# Redesigning a helical minibinder against Csm2

The surface covered by this binder was a mostly helical face of Csm2, a CRISPR system Cms protein from Thermosyntropha, where aromatic side chains lay among charged ones. The 71-residue binder rested two helices, joined by a loop, against it. All structures and binding outcomes here came from prediction rather than measurement.

Target sequence: MAQTAAKSQDLIERARSIVEDMKGNDGKLAITTSQIRKFLAGVNRLENKYRIFKNDYISQHGRKPDKLPAEMEQEIRFLEVKLIYQVGRENNNYKKEKLKQFYNHLAPDIKNIGNNPEKFEEFCRLMEAITAFHKYEGGGE

Starting binder: SSNEEMIRFLAEQLAEAMEMLIDLVMDALNGSGIDEEEFEELFRVLMDRIEYLIERIEEYREEEEEEEEEQ

Computed backbone of the complex, before any changes:
Amino acid sequence: MAQTAAKSQDLIERARSIVEDMKGNDGKLAITTSQIRKFLAGVNRLENKYRIFKNDYISQHGRKPDKLPAEMEQEIRFLEVKLIYQVGRENNNYKKEKLKQFYNHLAPDIKNIGNNPEKFEEFCRLMEAITAFHKYEGGGE
Amino acid sequence: SSNEEMIRFLAEQLAEAMEMLIDLVMDALNGSGIDEEEFEELFRVLMDRIEYLIERIEEYREEEEEEEEEQ
């Protein structure tokens, strides 16, 4: 329940830095919305599934879950594959390098989640911030 | 039911994995220049995922049928 202002500020600054790395020389996003949209949609689907799981678990047990379901753990691990897949399919060397940078930013966080609900929640908050900055930069007129 | 919801969730993941596999194969057939080792690794990973998802969906369907029998 308790929120730390320092932790939230660090997350926001990290998300901003990640999105800044997506920009090309013209100041516009080199990584298109469509290239990362499937990944972002995958994160959103997992977050929704987790919310339902968590609410049901609390209703049944009176406390928050201490582990994610095995299916969710597998789907979280597959998020990394979705990013590698986009890198592998990208033929433009400049865009490929930007996608690799995005993957390198997130891969450690994805790998560190395991079956830990708190780490998954932190990852979701980071992705929400990244999505917000990306939307602002890509469509902000 | 919760099993029906899980089956639907897994079916969405299966559909996505099949689309990814088709796109990967089409890239190779069109001469996109994808590295052969990258193609082989991604193909294997996607095939393994498709098999996994099919097996999990079948397991949830069998469990649902058993619950209906108890009614």

Every substitution was made in the binder, on the best design so far (the current lead).

## Step 1: D27->S and I34->Q

D27->S with I34->Q sharply weakened predicted affinity, and the starting design stayed. D27 in helix 1 had formed a salt bridge with target R89, while I34 in the loop grazed target G88. The variant had no reliable pose, and neither substitution could be blamed alone.

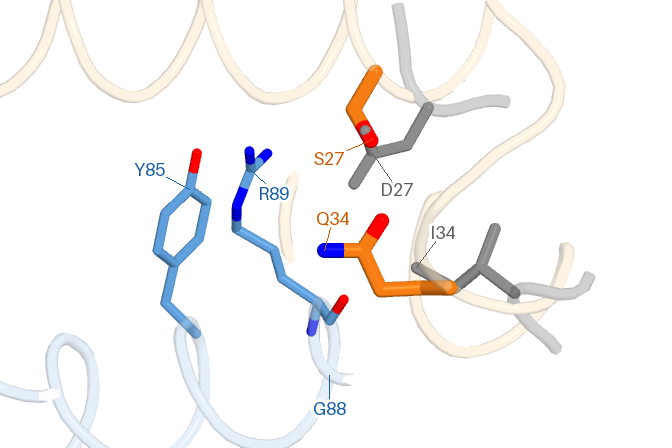
D27->S and I34->Q near target Y85, G88 and R89, with old side chains gray, new ones orange and target residues blue. Dashes in these pictures mark polar contacts in a single prediction; the discussion ignores those that don't recur across predictions.

## Step 2: D23->E and L46->F

With D23->E and L46->F, predicted affinity went up, making a new lead. In helix 1, D23 had only brushed target K38, Y85 and R89; the longer glutamate made a salt bridge with K38 and a backbone hydrogen bond with Y85. In helix 2, F46 kept leucine's contact with target Y85 and added F78, although binder M20 lost Y85. Either substitution could have contributed.

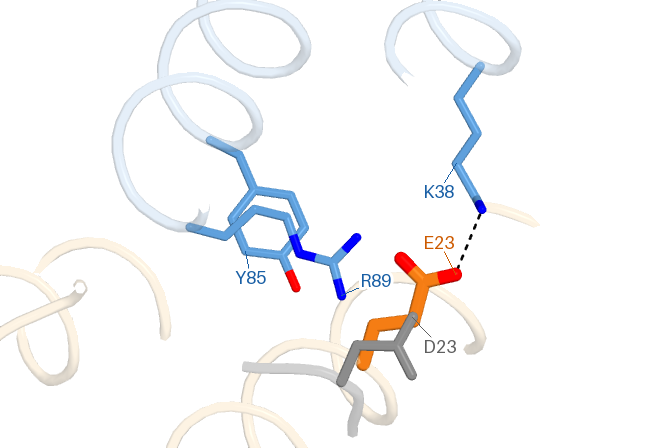
D23->E beside target K38, Y85 and R89.

## Step 3: E23->A

Computationally, the binder carrying E23->A bound far less favorably than the current lead and was dropped. No dependable pose emerged. Alanine could not reproduce the salt bridge to target K38, and losing all side-chain polarity here may have been the problem.

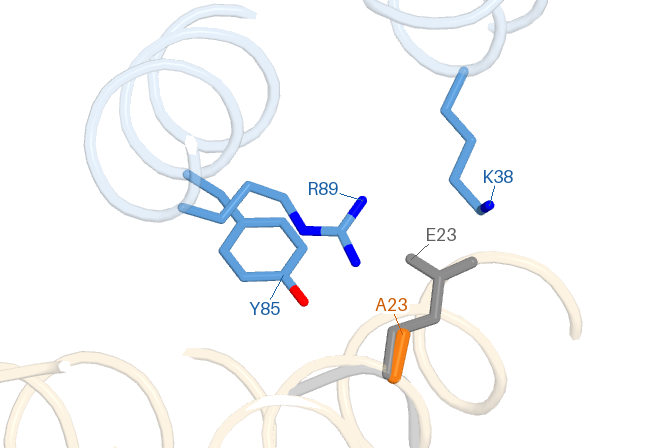
E23->A overlaid on the earlier pose, near target K38, Y85 and R89.

## Step 4: F9->M

F9->M greatly reduced predicted affinity and was discarded. The ring of F9, in helix 1, had rested against target K49 and E75. Methionine gave no trustworthy pose, suggesting that a flexible hydrophobic chain was a poor replacement for a flat ring.

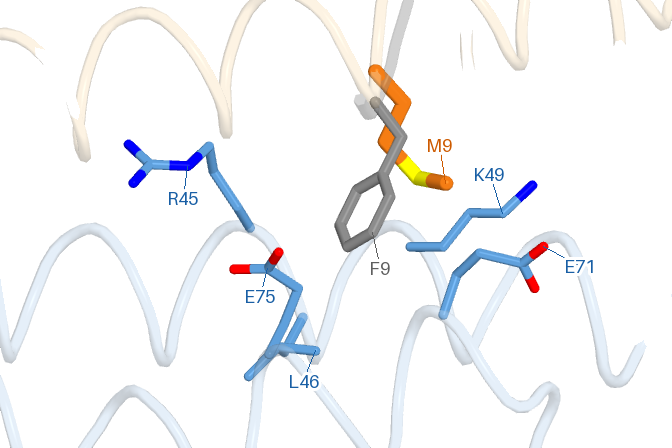
F9->M overlaid on the earlier pose, near target R45, K49 and E75.

## Step 5: I34->L

For I34->L, predicted affinity rose, and this became the current lead. Both loop residues packed against target Y85, G88 and R89 and shared a backbone-to-backbone hydrogen bond with G88. The unchanged contacts did not explain the gain.

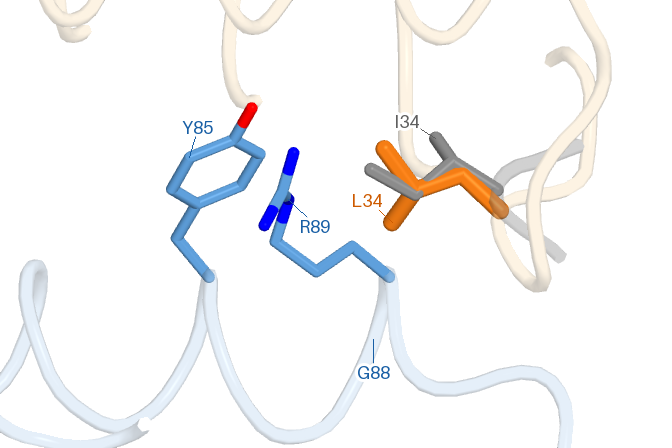
I34->L beside target Y85, G88 and R89.

## Step 6: Q13->K

In the model, Q13->K bound much worse than the current lead, with no credible pose, and was rejected. Q13 in helix 1 had hydrogen-bonded to target R45 and leaned on E75. Lysine probably brought positive charge too close to that arginine.

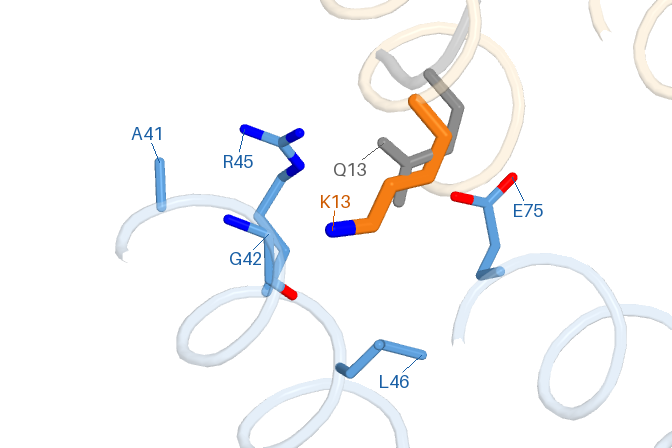
Q13->K overlaid on the earlier pose, near target R45, L46 and E75.

## Step 7: L42->W

L42->W left predicted affinity about the same, so leucine stayed. In helix 2, L42 had touched target Y85, and tryptophan also reached V81 and I84. However, binder E23 and D27 lost their hydrogen bonds with Y85, and M20 traded target F78 for Y85. The gains and losses may have cancelled.

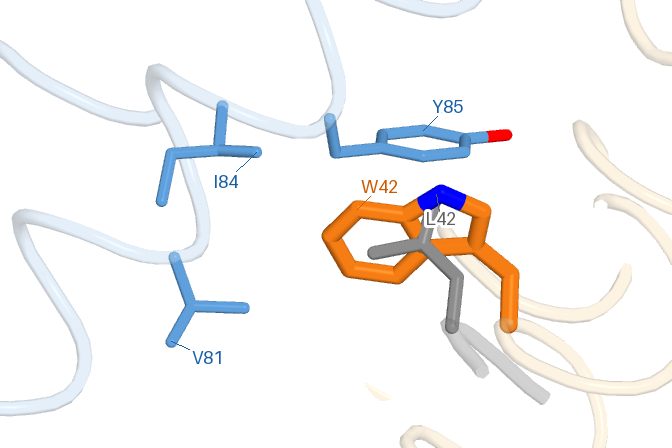
L42->W beside target V81, I84 and Y85.

## Step 8: E16->M

With E16->M, predicted affinity fell steeply, and the current lead stood. E16 in helix 1 had formed salt bridges with target R45 and K82 while touching K38. Neutral methionine yielded no reliable pose, consistent with this basic cluster needing an acidic partner.

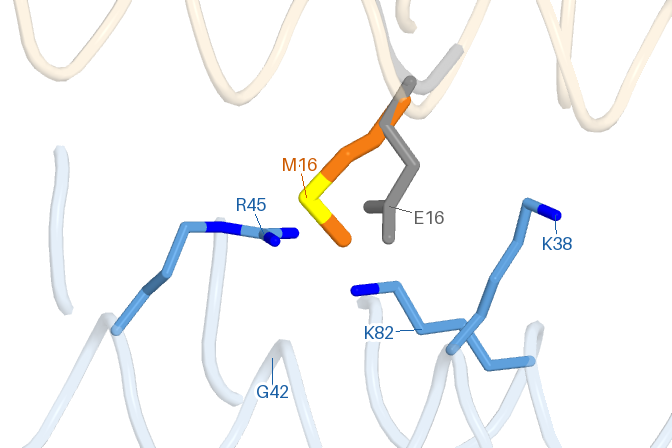
E16->M overlaid on the earlier pose, near target K38, R45 and K82.

## Step 9: F9->Y

Computationally, F9->Y bound comparably to the current lead and was not kept. Tyrosine retained the packing against target K49, added R45, and hydrogen-bonded to E75 instead of packing against it. Binder E12 gained a salt bridge to target R45, but binder R49 lost its bridge to E75. Keeping an aromatic ring appeared sufficient.

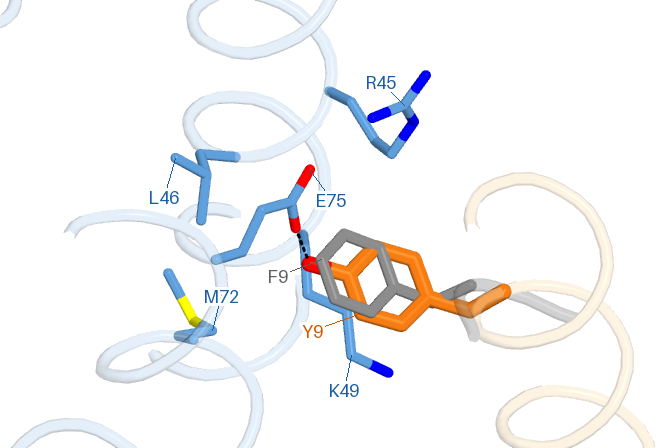
F9->Y beside target R45, K49 and E75.

## Step 10: F9->I

F9->I weakened predicted affinity, so phenylalanine remained. Isoleucine touched target R45, N48 and K49 but no longer E75. Binder M6 and L10 also left target E71 for I52 and K49, respectively. The shorter, branched side chain apparently seated helix 1 differently.

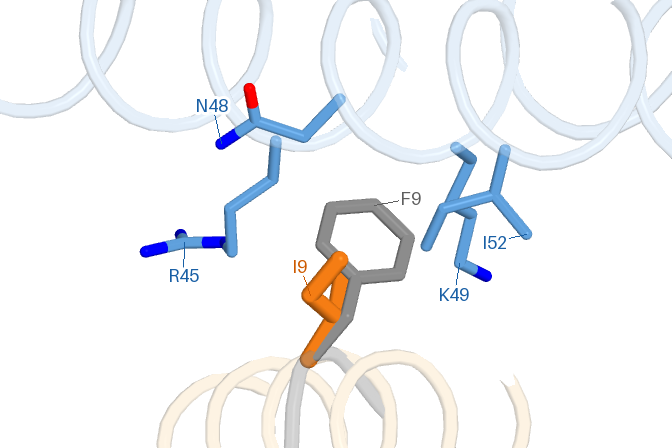
F9->I near target R45, N48, K49 and I52, with the old binder overlaid on the new pose.

## Step 11: L10->S

For L10->S, predicted affinity dropped drastically, and the variant was set aside without a convincing pose. L10 in helix 1 had packed against target E71. Small, polar serine may have removed that support or destabilized the binder's helix.

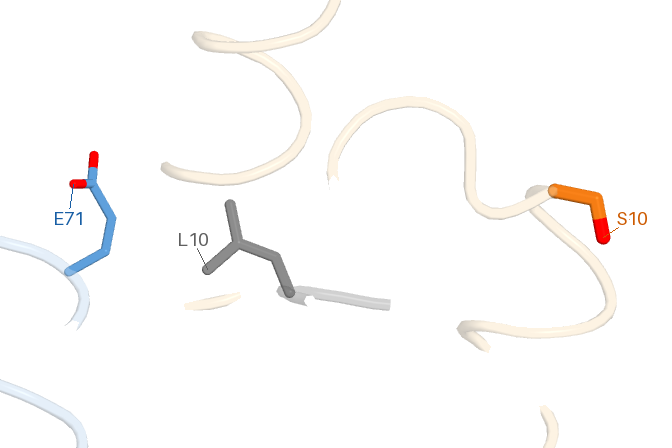
L10->S overlaid on the earlier pose, near target E71.

## Step 12: Q13->D, F46->I and R49->I

The binder carrying Q13->D, F46->I and R49->I was predicted to bind less well than the current lead and was not kept. D13 turned the hydrogen bond with target R45 into a salt bridge, but sat near the like-charged E75. In helix 2, I46 kept target V81 while losing F78 and Y85, and I49 kept F78 but lost arginine's salt bridge to E75. Any of these could have contributed.

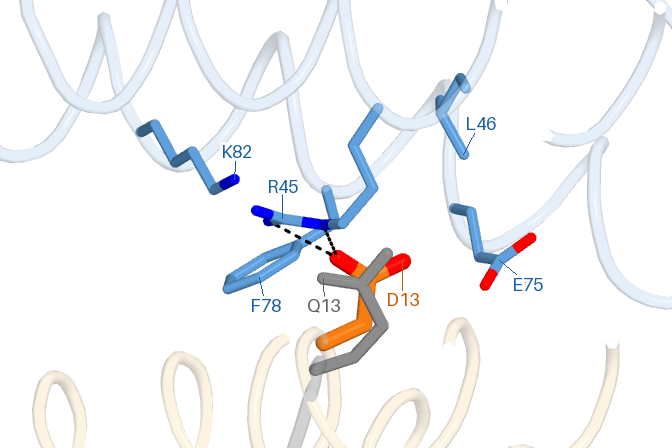
Q13->D beside target R45, E75, F78 and K82.

## Step 13: E19->D, E23->L and R49->G

Together, E19->D, E23->L and R49->G severely weakened predicted affinity and were discarded, giving no dependable pose. E19 in helix 1 had only grazed target K38, whereas E23 and R49 had formed salt bridges with target K38 and E75. Losing both bridges was a plausible cause, as was putting helix-destabilizing glycine in helix 2.

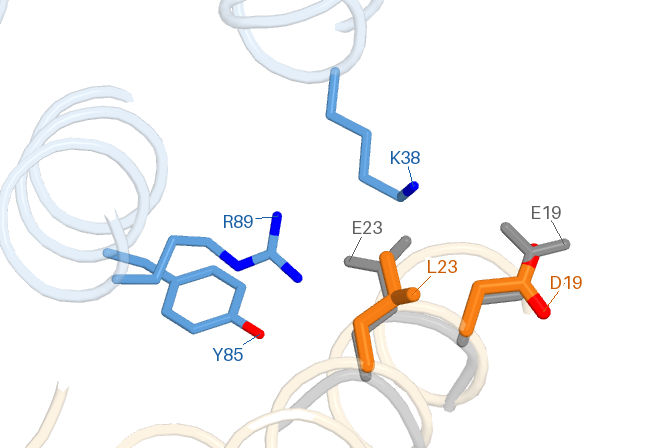
E23->L and E19->D overlaid on the earlier pose, near target K38, Y85 and R89.

## Step 14: F46->N

With F46->N, predicted affinity went far down, and the current lead held. F46 had nestled against target F78, V81 and Y85. Asparagine produced no trustworthy pose, probably because a small polar amide suited this hydrophobic patch poorly.

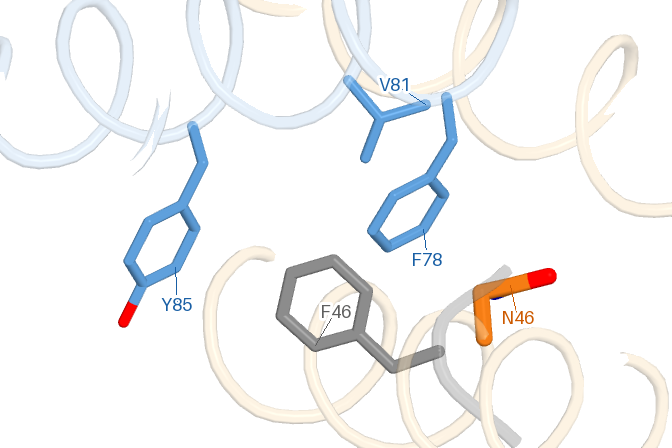
F46->N beside target F78, V81 and Y85.

## Step 15: R49->Q

Computationally, R49->Q bound more favorably than the current lead and replaced it. Glutamine kept the contact with target F78 and exchanged the E75 salt bridge for hydrogen bonds to target Q74 and E75. Its amide, both donor and acceptor, may have matched that pair better than arginine did.

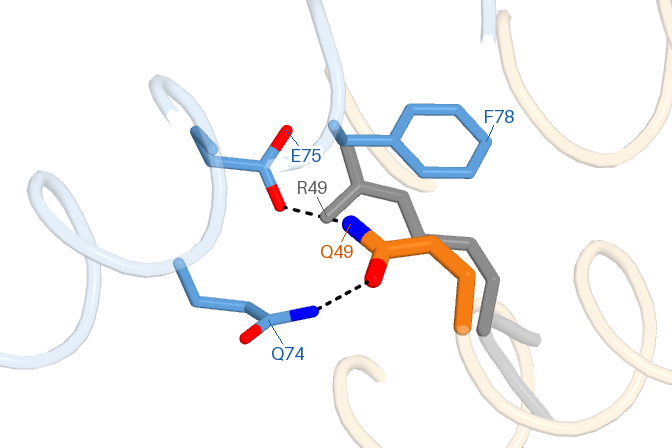
R49->Q beside target Q74, E75 and F78.

## Step 16: E5->N, E12->I and Y60->R

E5->N, E12->I and Y60->R improved predicted affinity and were all carried forward. In helix 1, N5 kept the contact with target I52 and added a hydrogen bond to K49, while I12 packed against target R45, which glutamate had only skimmed. In helix 2, R60 replaced tyrosine's hydrogen bond and packing with a salt bridge to target E71. Their individual contributions were unresolved.

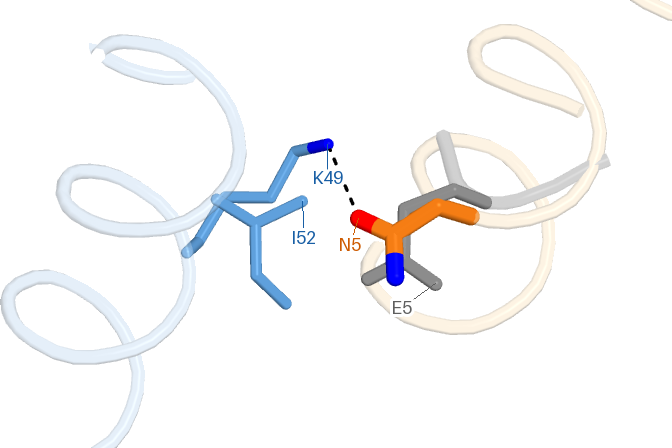
E5->N beside target K49 and I52.

## Step 17: E23->S

For E23->S, predicted affinity stayed about level, so glutamate remained. Serine gave up the salt bridge to target K38, but kept the backbone hydrogen bond with target Y85 and added another hydrogen bond to it. Given the alanine result, polarity seemed to matter more here than charge.

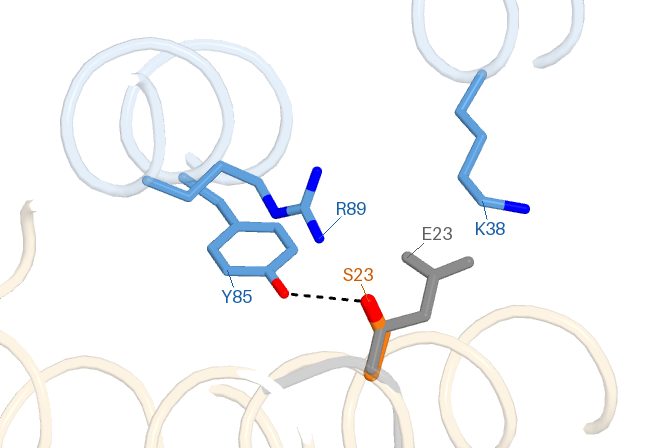
E23->S beside target K38, Y85 and R89.

## The final design

The best design came from step 16, with a confidently modelled interface and far better predicted binding than the start. It carried E5->N, E12->I, D23->E, I34->L, L46->F, R49->Q and Y60->R.

Final binder: SSNENMIRFLAIQLAEAMEMLIELVMDALNGSGLDEEEFEELFRVFMDQIEYLIERIEERREEEEEEEEEQ

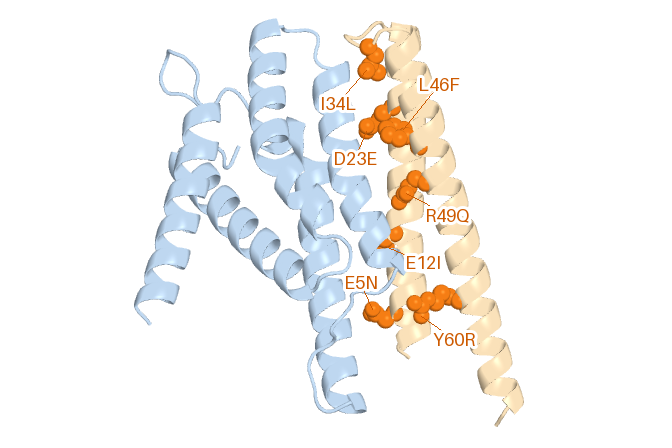
The final complex, with the target pale blue, the binder pale orange and side chains differing from the start as orange spheres.

## What this target wants

The predictions favored hydrophobic cover for target F78, V81 and Y85, centered on binder F46, with leucine at loop position 34 against target Y85, G88 and R89. Tryptophan at binder position 42 added nothing overall. Along helix 1, they favored an aromatic ring at 9 against target K49 and E75, and leucine at 10 against target E71.

Among polar contacts, the models favored an acid at binder position 16 between target R45 and K82, glutamate or serine at 23 near target Y85, and glutamines at 13 and 49 around target E75. Binder N5, I12 and R60 were supported only as a group, and the D27 bridge to target R89 was never tested alone.

The binder changes to avoid, by these predictions, were methionine or isoleucine at 9, small polar residues at 10 or 46, lysine at 13, removing the acid at 16, and alanine at 23.